The starting design is a 63-residue minibinder that lays two helices and a loop against an ATP-binding cassette domain-containing protein from Fervidicoccus.

Target sequence: MEKLLELVGVTSKYGKEIVLERVNLSLEEGKAVVVRGRSGVGKTTLLKIAALLKRPLGGEVIYRGVDVWKENPKKRDELRREISYIPQFPDLIDDLSIRENIVLPLIVRKWKEDEADERARELMESLGIASLAERRPKELSGGQKQRALIARALISNPKVIIADEPTSFLDEDNSDRVFEVLESYMTKNHAGIIISTTELEGSGKAGWEEYHLEKGKLEKKWKEA

Starting binder sequence: QEEEEEEEEFGDKKVRELLKKIARIYQKIPNPDEKREFIRRIAQIFGLDVEPLQKLLEEFLKE

Computed backbone of the complex, before any changes:
Amino acid sequence: MEKLLELVGVTSKYGKEIVLERVNLSLEEGKAVVVRGRSGVGKTTLLKIAALLKRPLGGEVIYRGVDVWKENPKKRDELRREISYIPQFPDLIDDLSIRENIVLPLIVRKWKEDEADERARELMESLGIASLAERRPKELSGGQKQRALIARALISNPKVIIADEPTSFLDEDNSDRVFEVLESYMTKNHAGIIISTTELEGSGKAGWEEYHLEKGKLEKKWKEA
Amino acid sequence: QEEEEEEEEFGDKKVRELLKKIARIYQKIPNPDEKREFIRRIAQIFGLDVEPLQKLLEEFLKE
């Protein structure tokens, strides 16, 4: 089982405050990781570093065997496009339809119209939002917006999905559906998943590893007897 | 019938139209901090660094 993503001794800050102090994290293909910690502790910084969206102050970020920040920008962009990031707060573009929002990641991939439309339709159907394709984001509920964000994240066939508190504003039924879609995608495509949450306790899903982030330290929690 | 004969370019047309929409949104943002955050967000979605994206959008604003 190969390591898909590794953070090795990563140090970083938010503003002027150090929020990560030499943290380590590993993600394998077909596996999921949960990062727990209270609001403001540095989870978003950690996830953006894992998504190759933020350069750490120190340490190494290794993706598929490549030390990412030692590469040239073009190679780094190629690797970054294999990873989808779902932000905590929906960032759909209000002036675009839901369909247009979902296909945005394909623009730089010179997508063919019929292939992109078919894939977008399939994702919207699986997420129960196909009837909303021509609506604008402000016409959607929070749960519908979150499903549109998931569709946008999945449309590019990512090898890694990184989601920042993806269910924090959803009721239990919508949260369950989000996790079901993500886990199904992981299993079918052998993808890696990293999710953050503020939940203080909870059983991990089968096979999910848990990390706790507190005071700049990231600790792996062992669930085995 | 003639409109159907340009199917190969239709997808390119939609991509260009979508890019123009994004470029116009970017241009119209009055607050510089909001403008920087918008471009960063789009770059994240496209999987590009900010500088290549800025060049791409500037090209479409000249049209």

The binder's first helix runs along target residues Leu96, Glu100, Leu104, Ile107 and Glu113. Its second helix meets Ile93, Leu104, Pro105 and Val108, and the loop that follows reaches Asp77, Arg80 and Arg81. Throughout, residues numbered below 50 are the binder's and higher ones are the target's.

All structures and binding effects described here are predictions, not measurements. Each variant is built on the parent sequence, the best design so far, and its substitutions are carried forward only if it improves on that parent.

The first variant combines Leu18Phe and Leu48Phe. Leu18 rests against target Leu96, Glu100, Leu104 and Ile107, while Leu48 grazes Asp77, Arg80, Arg81 and Val108. Per the model, the pair probably lowers affinity. Phe18 loses Leu96, Phe48 settles against Val108, and the binder shifts, breaking Asp49's links to Asp77 and Arg80. One or both rings may be too bulky for the original fit.

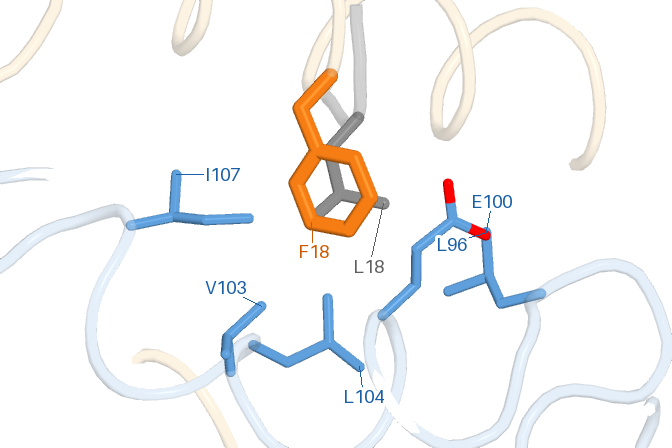
Leu18Phe near Leu96, Glu100, Leu104 and Ile107, with the old side chain gray, the new one orange and target residues blue. Dashes in these pictures mark polar contacts in a single prediction; a bond that most other predictions lack is treated as absent in the text.

Next come Lys14Ala and Leu18Val. Lys14 forms a salt bridge with target Glu113, and Leu18 lies among Leu96, Glu100, Leu104 and Ile107. With both substitutions, the complex is expected to be far less stable. Ala14 makes no lasting contact and Val18 keeps only Ile107. Shortening both side chains probably leaves the first helix with too little grip.

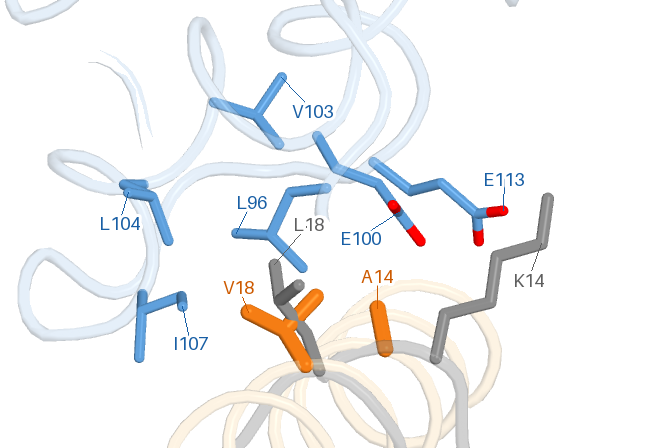
Leu18Val and Lys14Ala with target Leu96, Glu100, Leu104, Ile107 and Glu113.

Phe10Lys replaces a ring that leans on target Glu113. This variant is predicted to engage the target about as strongly as the parent sequence. Despite its complementary charge, Lys10 finds no steady partner, which suggests that the ring contributes little.

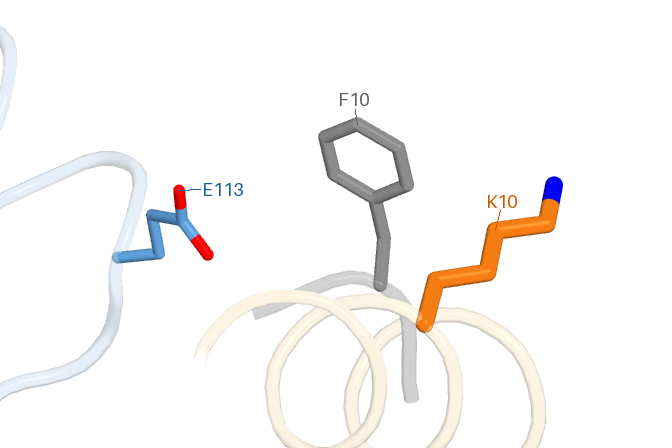
Phe10Lys beside target Glu113.

Ile45Thr is paired with Gly47Ser. Ile45 nestles against target Leu104, Pro105 and Arg152, and the Gly47 backbone hydrogen-bonds to Arg81. The model suggests that affinity falls. Thr45 loses Arg152, while Ser47 touches Arg81 without the hydrogen bond. A smaller, more polar residue may cover the Leu104 and Pro105 surface poorly, though this variant cannot separate the two effects.

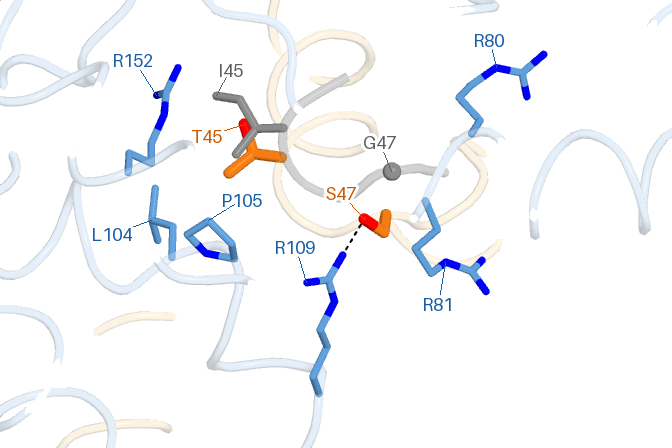
Ile45Thr and Gly47Ser with target Arg81, Leu104, Pro105 and Arg152.

Leu18Asn and Phe46Met alter two residues that both contact target Leu104 and Ile107, with Phe46 also reaching Val108. Assuming the binder acquires both, the modelled complex is less stable. Asn18 only brushes Glu100, Val103 and Ile107, and Met46 retains just Ile107. The likely cost is lost hydrophobic contact, since neither now covers Leu104.

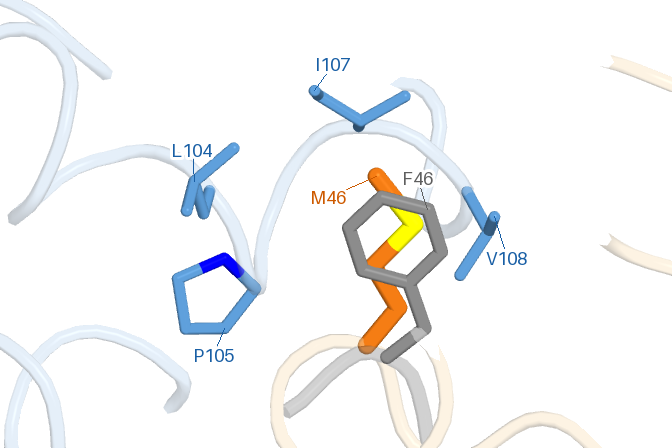
Phe46Met with target Leu104, Pro105, Ile107 and Val108.

Lys14Met and Leu48Val replace the lysine that pairs with target Glu113 and the leucine lying loosely by Arg81 and Val108. In the prediction, this variant binds about as well as the parent. Met14 lies against Glu113 and Ala116, and Val48 remains loosely engaged. Nonpolar contact may make up for the missing salt bridge.

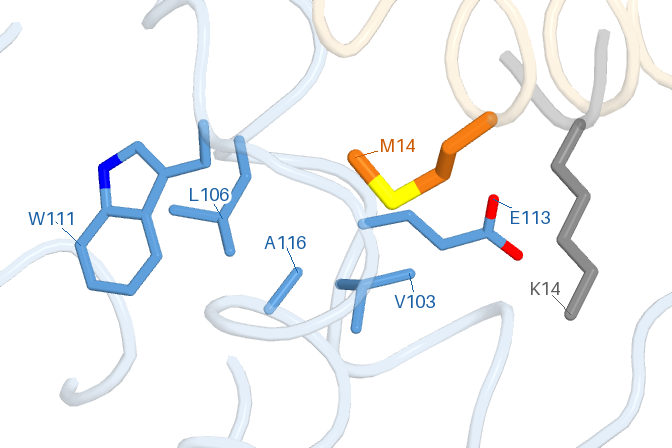
Lys14Met with target Val103, Glu113 and Ala116.

Phe46Ile changes only the ring that sits on target Leu104, Ile107 and Val108. Per the model, it probably boosts affinity, and this variant becomes the parent sequence. Ile46 keeps the same partners, while binder Phe38 now meets Ile93 and Lys21 lies closer against Glu100. A compact, branched side chain may let the helices seat better while preserving contacts that Met46 gives up.

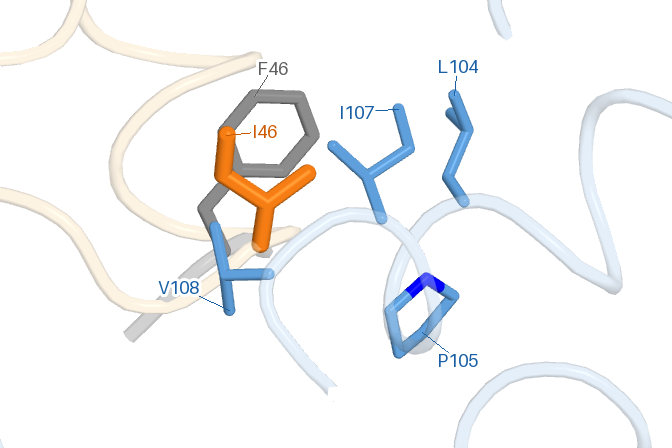
Phe46Ile with target Leu104, Pro105, Ile107 and Val108.

Gly11Ser and Ile42His come next. Gly11 has no regular target partner, whereas Ile42 touches Ile93. With these substitutions, the complex is expected to be less stable. Ser11 remains unengaged and His42 still meets Ile93, but Phe38 loses its contact there. A polar ring may suit this hydrophobic spot poorly, although an effect of Ser11 cannot be excluded.

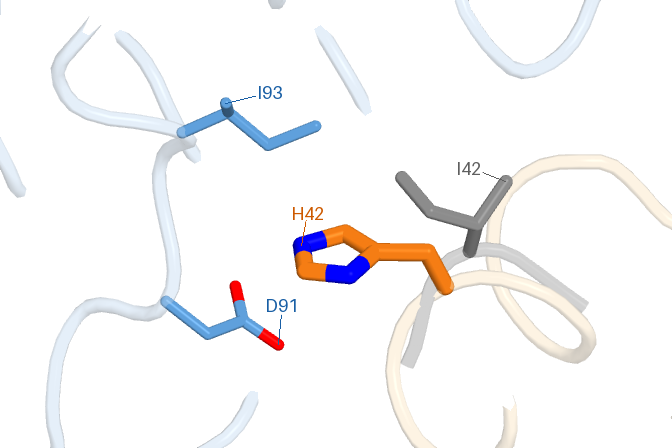
Ile42His with target Asp91 and Ile93.

Gly47Ser now appears alone, at the loop position whose backbone bonds to target Arg81. The variant is predicted to hold the target about as firmly as the parent. Ser47 keeps the hydrogen bond and adds contact with Arg81. This tolerance points to Ile45Thr as the likelier cause of the earlier loss, though the parent has since changed.

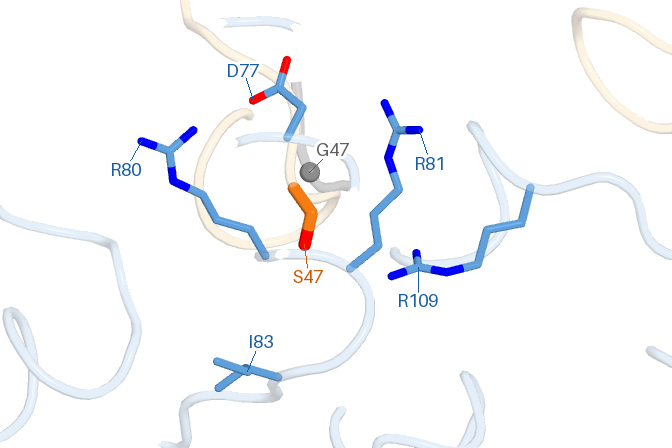
Gly47Ser with target Asp77, Arg80 and Arg81.

Phe10Asp replaces a ring that, in the current parent, only skims target Glu113. The model indicates little or no change in affinity. Asp10 makes no lasting contact, and a salt bridge from binder Lys14 to Asp117 disappears without evident cost. Position 10 seems peripheral.

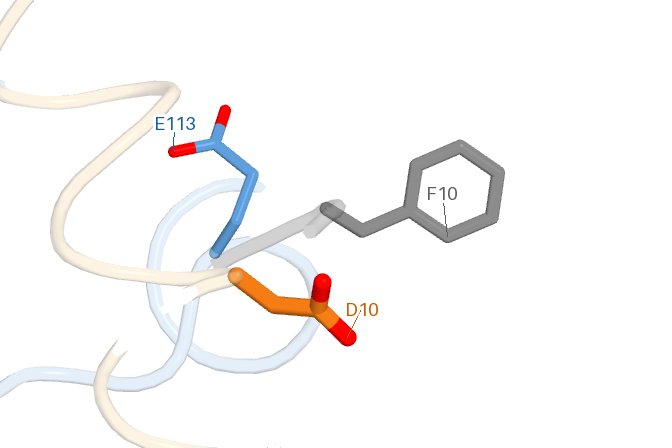
Phe10Asp beside target Glu113.

Phe10Glu is combined with Lys28Ala, changing that same lightly engaged ring and a lysine with no steady target partner. Given both, the modelled complex is about as stable as before. Neither new residue engages the target, which probably explains the indifference, although Leu48 slips off Val108.

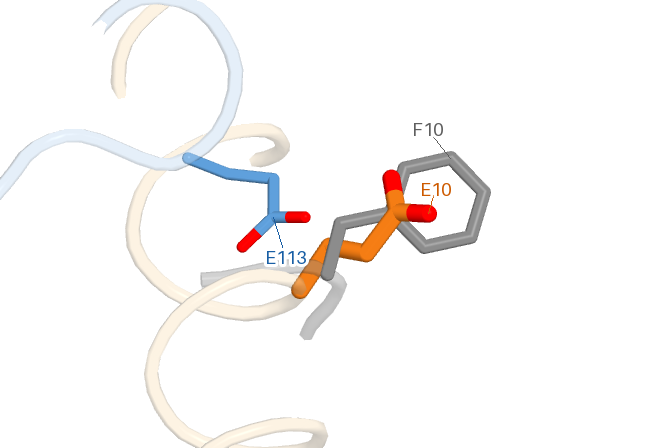
Phe10Glu beside target Glu113.

Val15Ala and Ile22Lys both fall in the first helix. Val15 touches target Trp111, and Ile22 lightly contacts Leu104 and Ile107. This variant is predicted to bind far more weakly than the parent. The model cannot place it with confidence, so there are no new contacts to interpret. A charge beside the hydrophobic patch is a plausible cause, but neither substitution is tested alone.

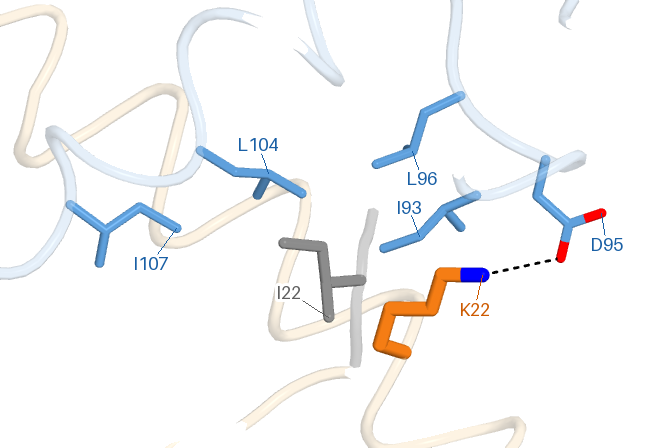
Ile22Lys with target Ile93, Leu96, Leu104 and Ile107.

Leu18Trp and Asp49Tyr replace the leucine amid target Leu96, Glu100, Leu104 and Ile107 and the aspartate that pairs with Arg80. Per the model, they probably lower affinity sharply. Trp18 gains Val103 but loses Leu96 and Leu104. Tyr49 hydrogen-bonds to Asp77 and the backbone of Pro73 and Lys74, but gives up the salt bridge. These new bonds apparently cannot offset the losses, which include Phe38's contact with Ile93.

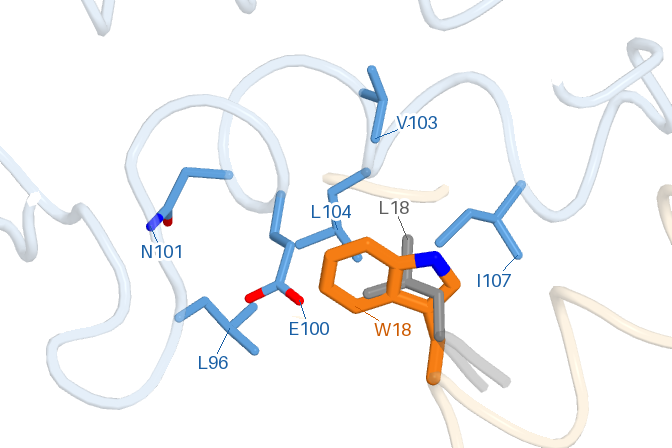
Leu18Trp with target Leu96, Glu100, Val103, Leu104 and Ile107.

Phe10Tyr accompanies Ile25Met. Phe10 grazes target Glu113, and Ile25 rests on Asp95 and Leu96. With this pair, the complex is expected to stay about as stable. Tyr10 is unengaged, Met25 trades Leu96 for Ile93, and binder Arg41 gains hydrogen bonds to the backbone of Asp91 and Leu92, while Phe38 leaves Ile93. The gains and losses may simply cancel.

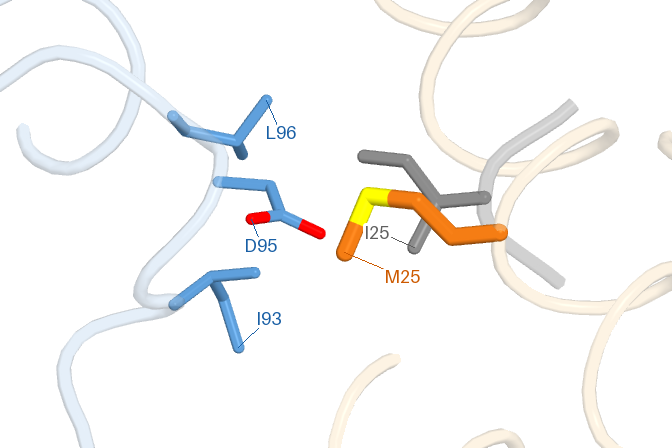
Ile25Met with target Ile93, Asp95 and Leu96.

Lys14Met returns, this time with Val15Ser. Lys14 forms salt bridges with target Glu113 and Asp117, and Val15 touches Trp111. The variant is predicted to engage the target more strongly, and it becomes the parent sequence. Met14 spreads over Val103, Glu113 and Ala116, while Ser15 lightly meets Leu106 and Ile107. A smaller neighbor may let methionine settle closer. However, Lys14Met with Leu48Val makes no clear difference on the starting design, so the credit here belongs to the pair.

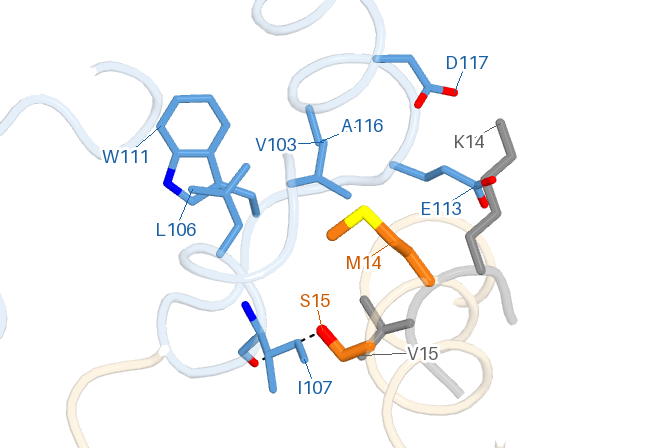
Lys14Met and Val15Ser with target Val103, Leu106, Ile107, Trp111, Glu113 and Ala116.

Ile25Thr and Leu48Glu replace hydrophobic residues lying against target Asp95 and Val108, respectively. The model suggests that affinity drops. Thr25 hydrogen-bonds to Asp95, while Glu48 loses Val108 and only brushes Arg81. Such polar contacts, competing with water, may not repay the nonpolar contact given up.

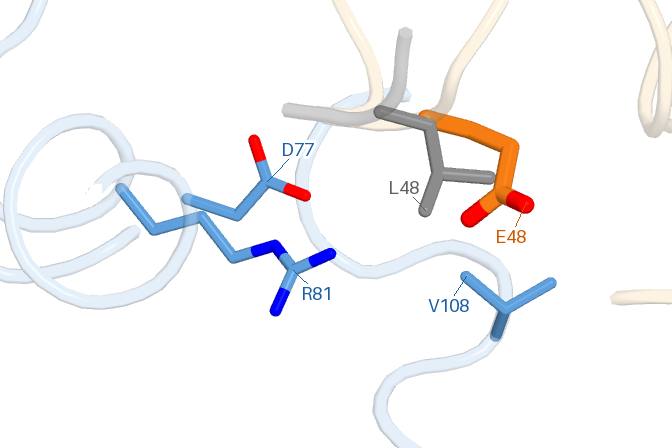
Leu48Glu with target Asp77, Arg81 and Val108.

The best design overall therefore carries Phe46Ile, Lys14Met and Val15Ser. It is predicted to bind better than the start, with a confidently modelled interface.

Final binder sequence: QEEEEEEEEFGDKMSRELLKKIARIYQKIPNPDEKREFIRRIAQIIGLDVEPLQKLLEEFLKE

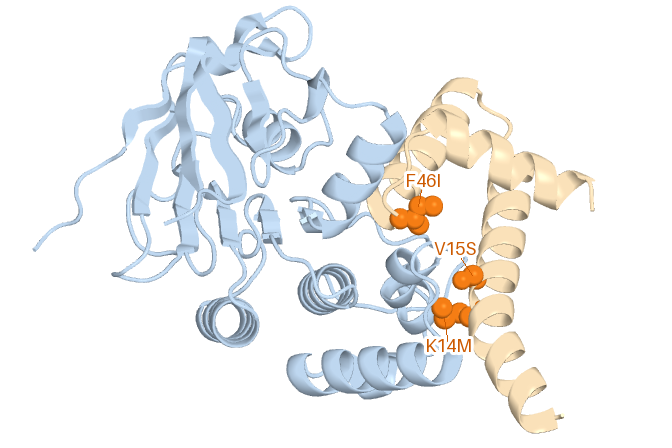
The final complex, with the target pale blue, the binder pale orange and side chains that differ from the start as orange spheres.

For this target, the predictions favor medium-sized aliphatic side chains over the patch formed by Leu104, Pro105, Ile107 and Val108. Isoleucine at binder position 46 has the most direct support, alongside Leu18, Leu19 and Ile45. Every variant that makes position 18 larger, smaller or polar fares worse, though each also carries another substitution. Phe38 and Ile42 supply nonpolar cover for target Ile93, and methionine at 14, together with serine at 15, suits the surface around Val103 and Ala116.

Around this core, the favored design keeps Lys21 paired with target Glu100, the Gly47 backbone bonded to Arg81, and Asp49 paired with Arg80. Position 10 accepts charged and aromatic residues alike, and position 47 tolerates serine. On the evidence of paired substitutions, the predictions argue against large rings at 18, and against polar or charged replacements at 22, 25, 42, 45 and 48, even where these offer a new hydrogen bond.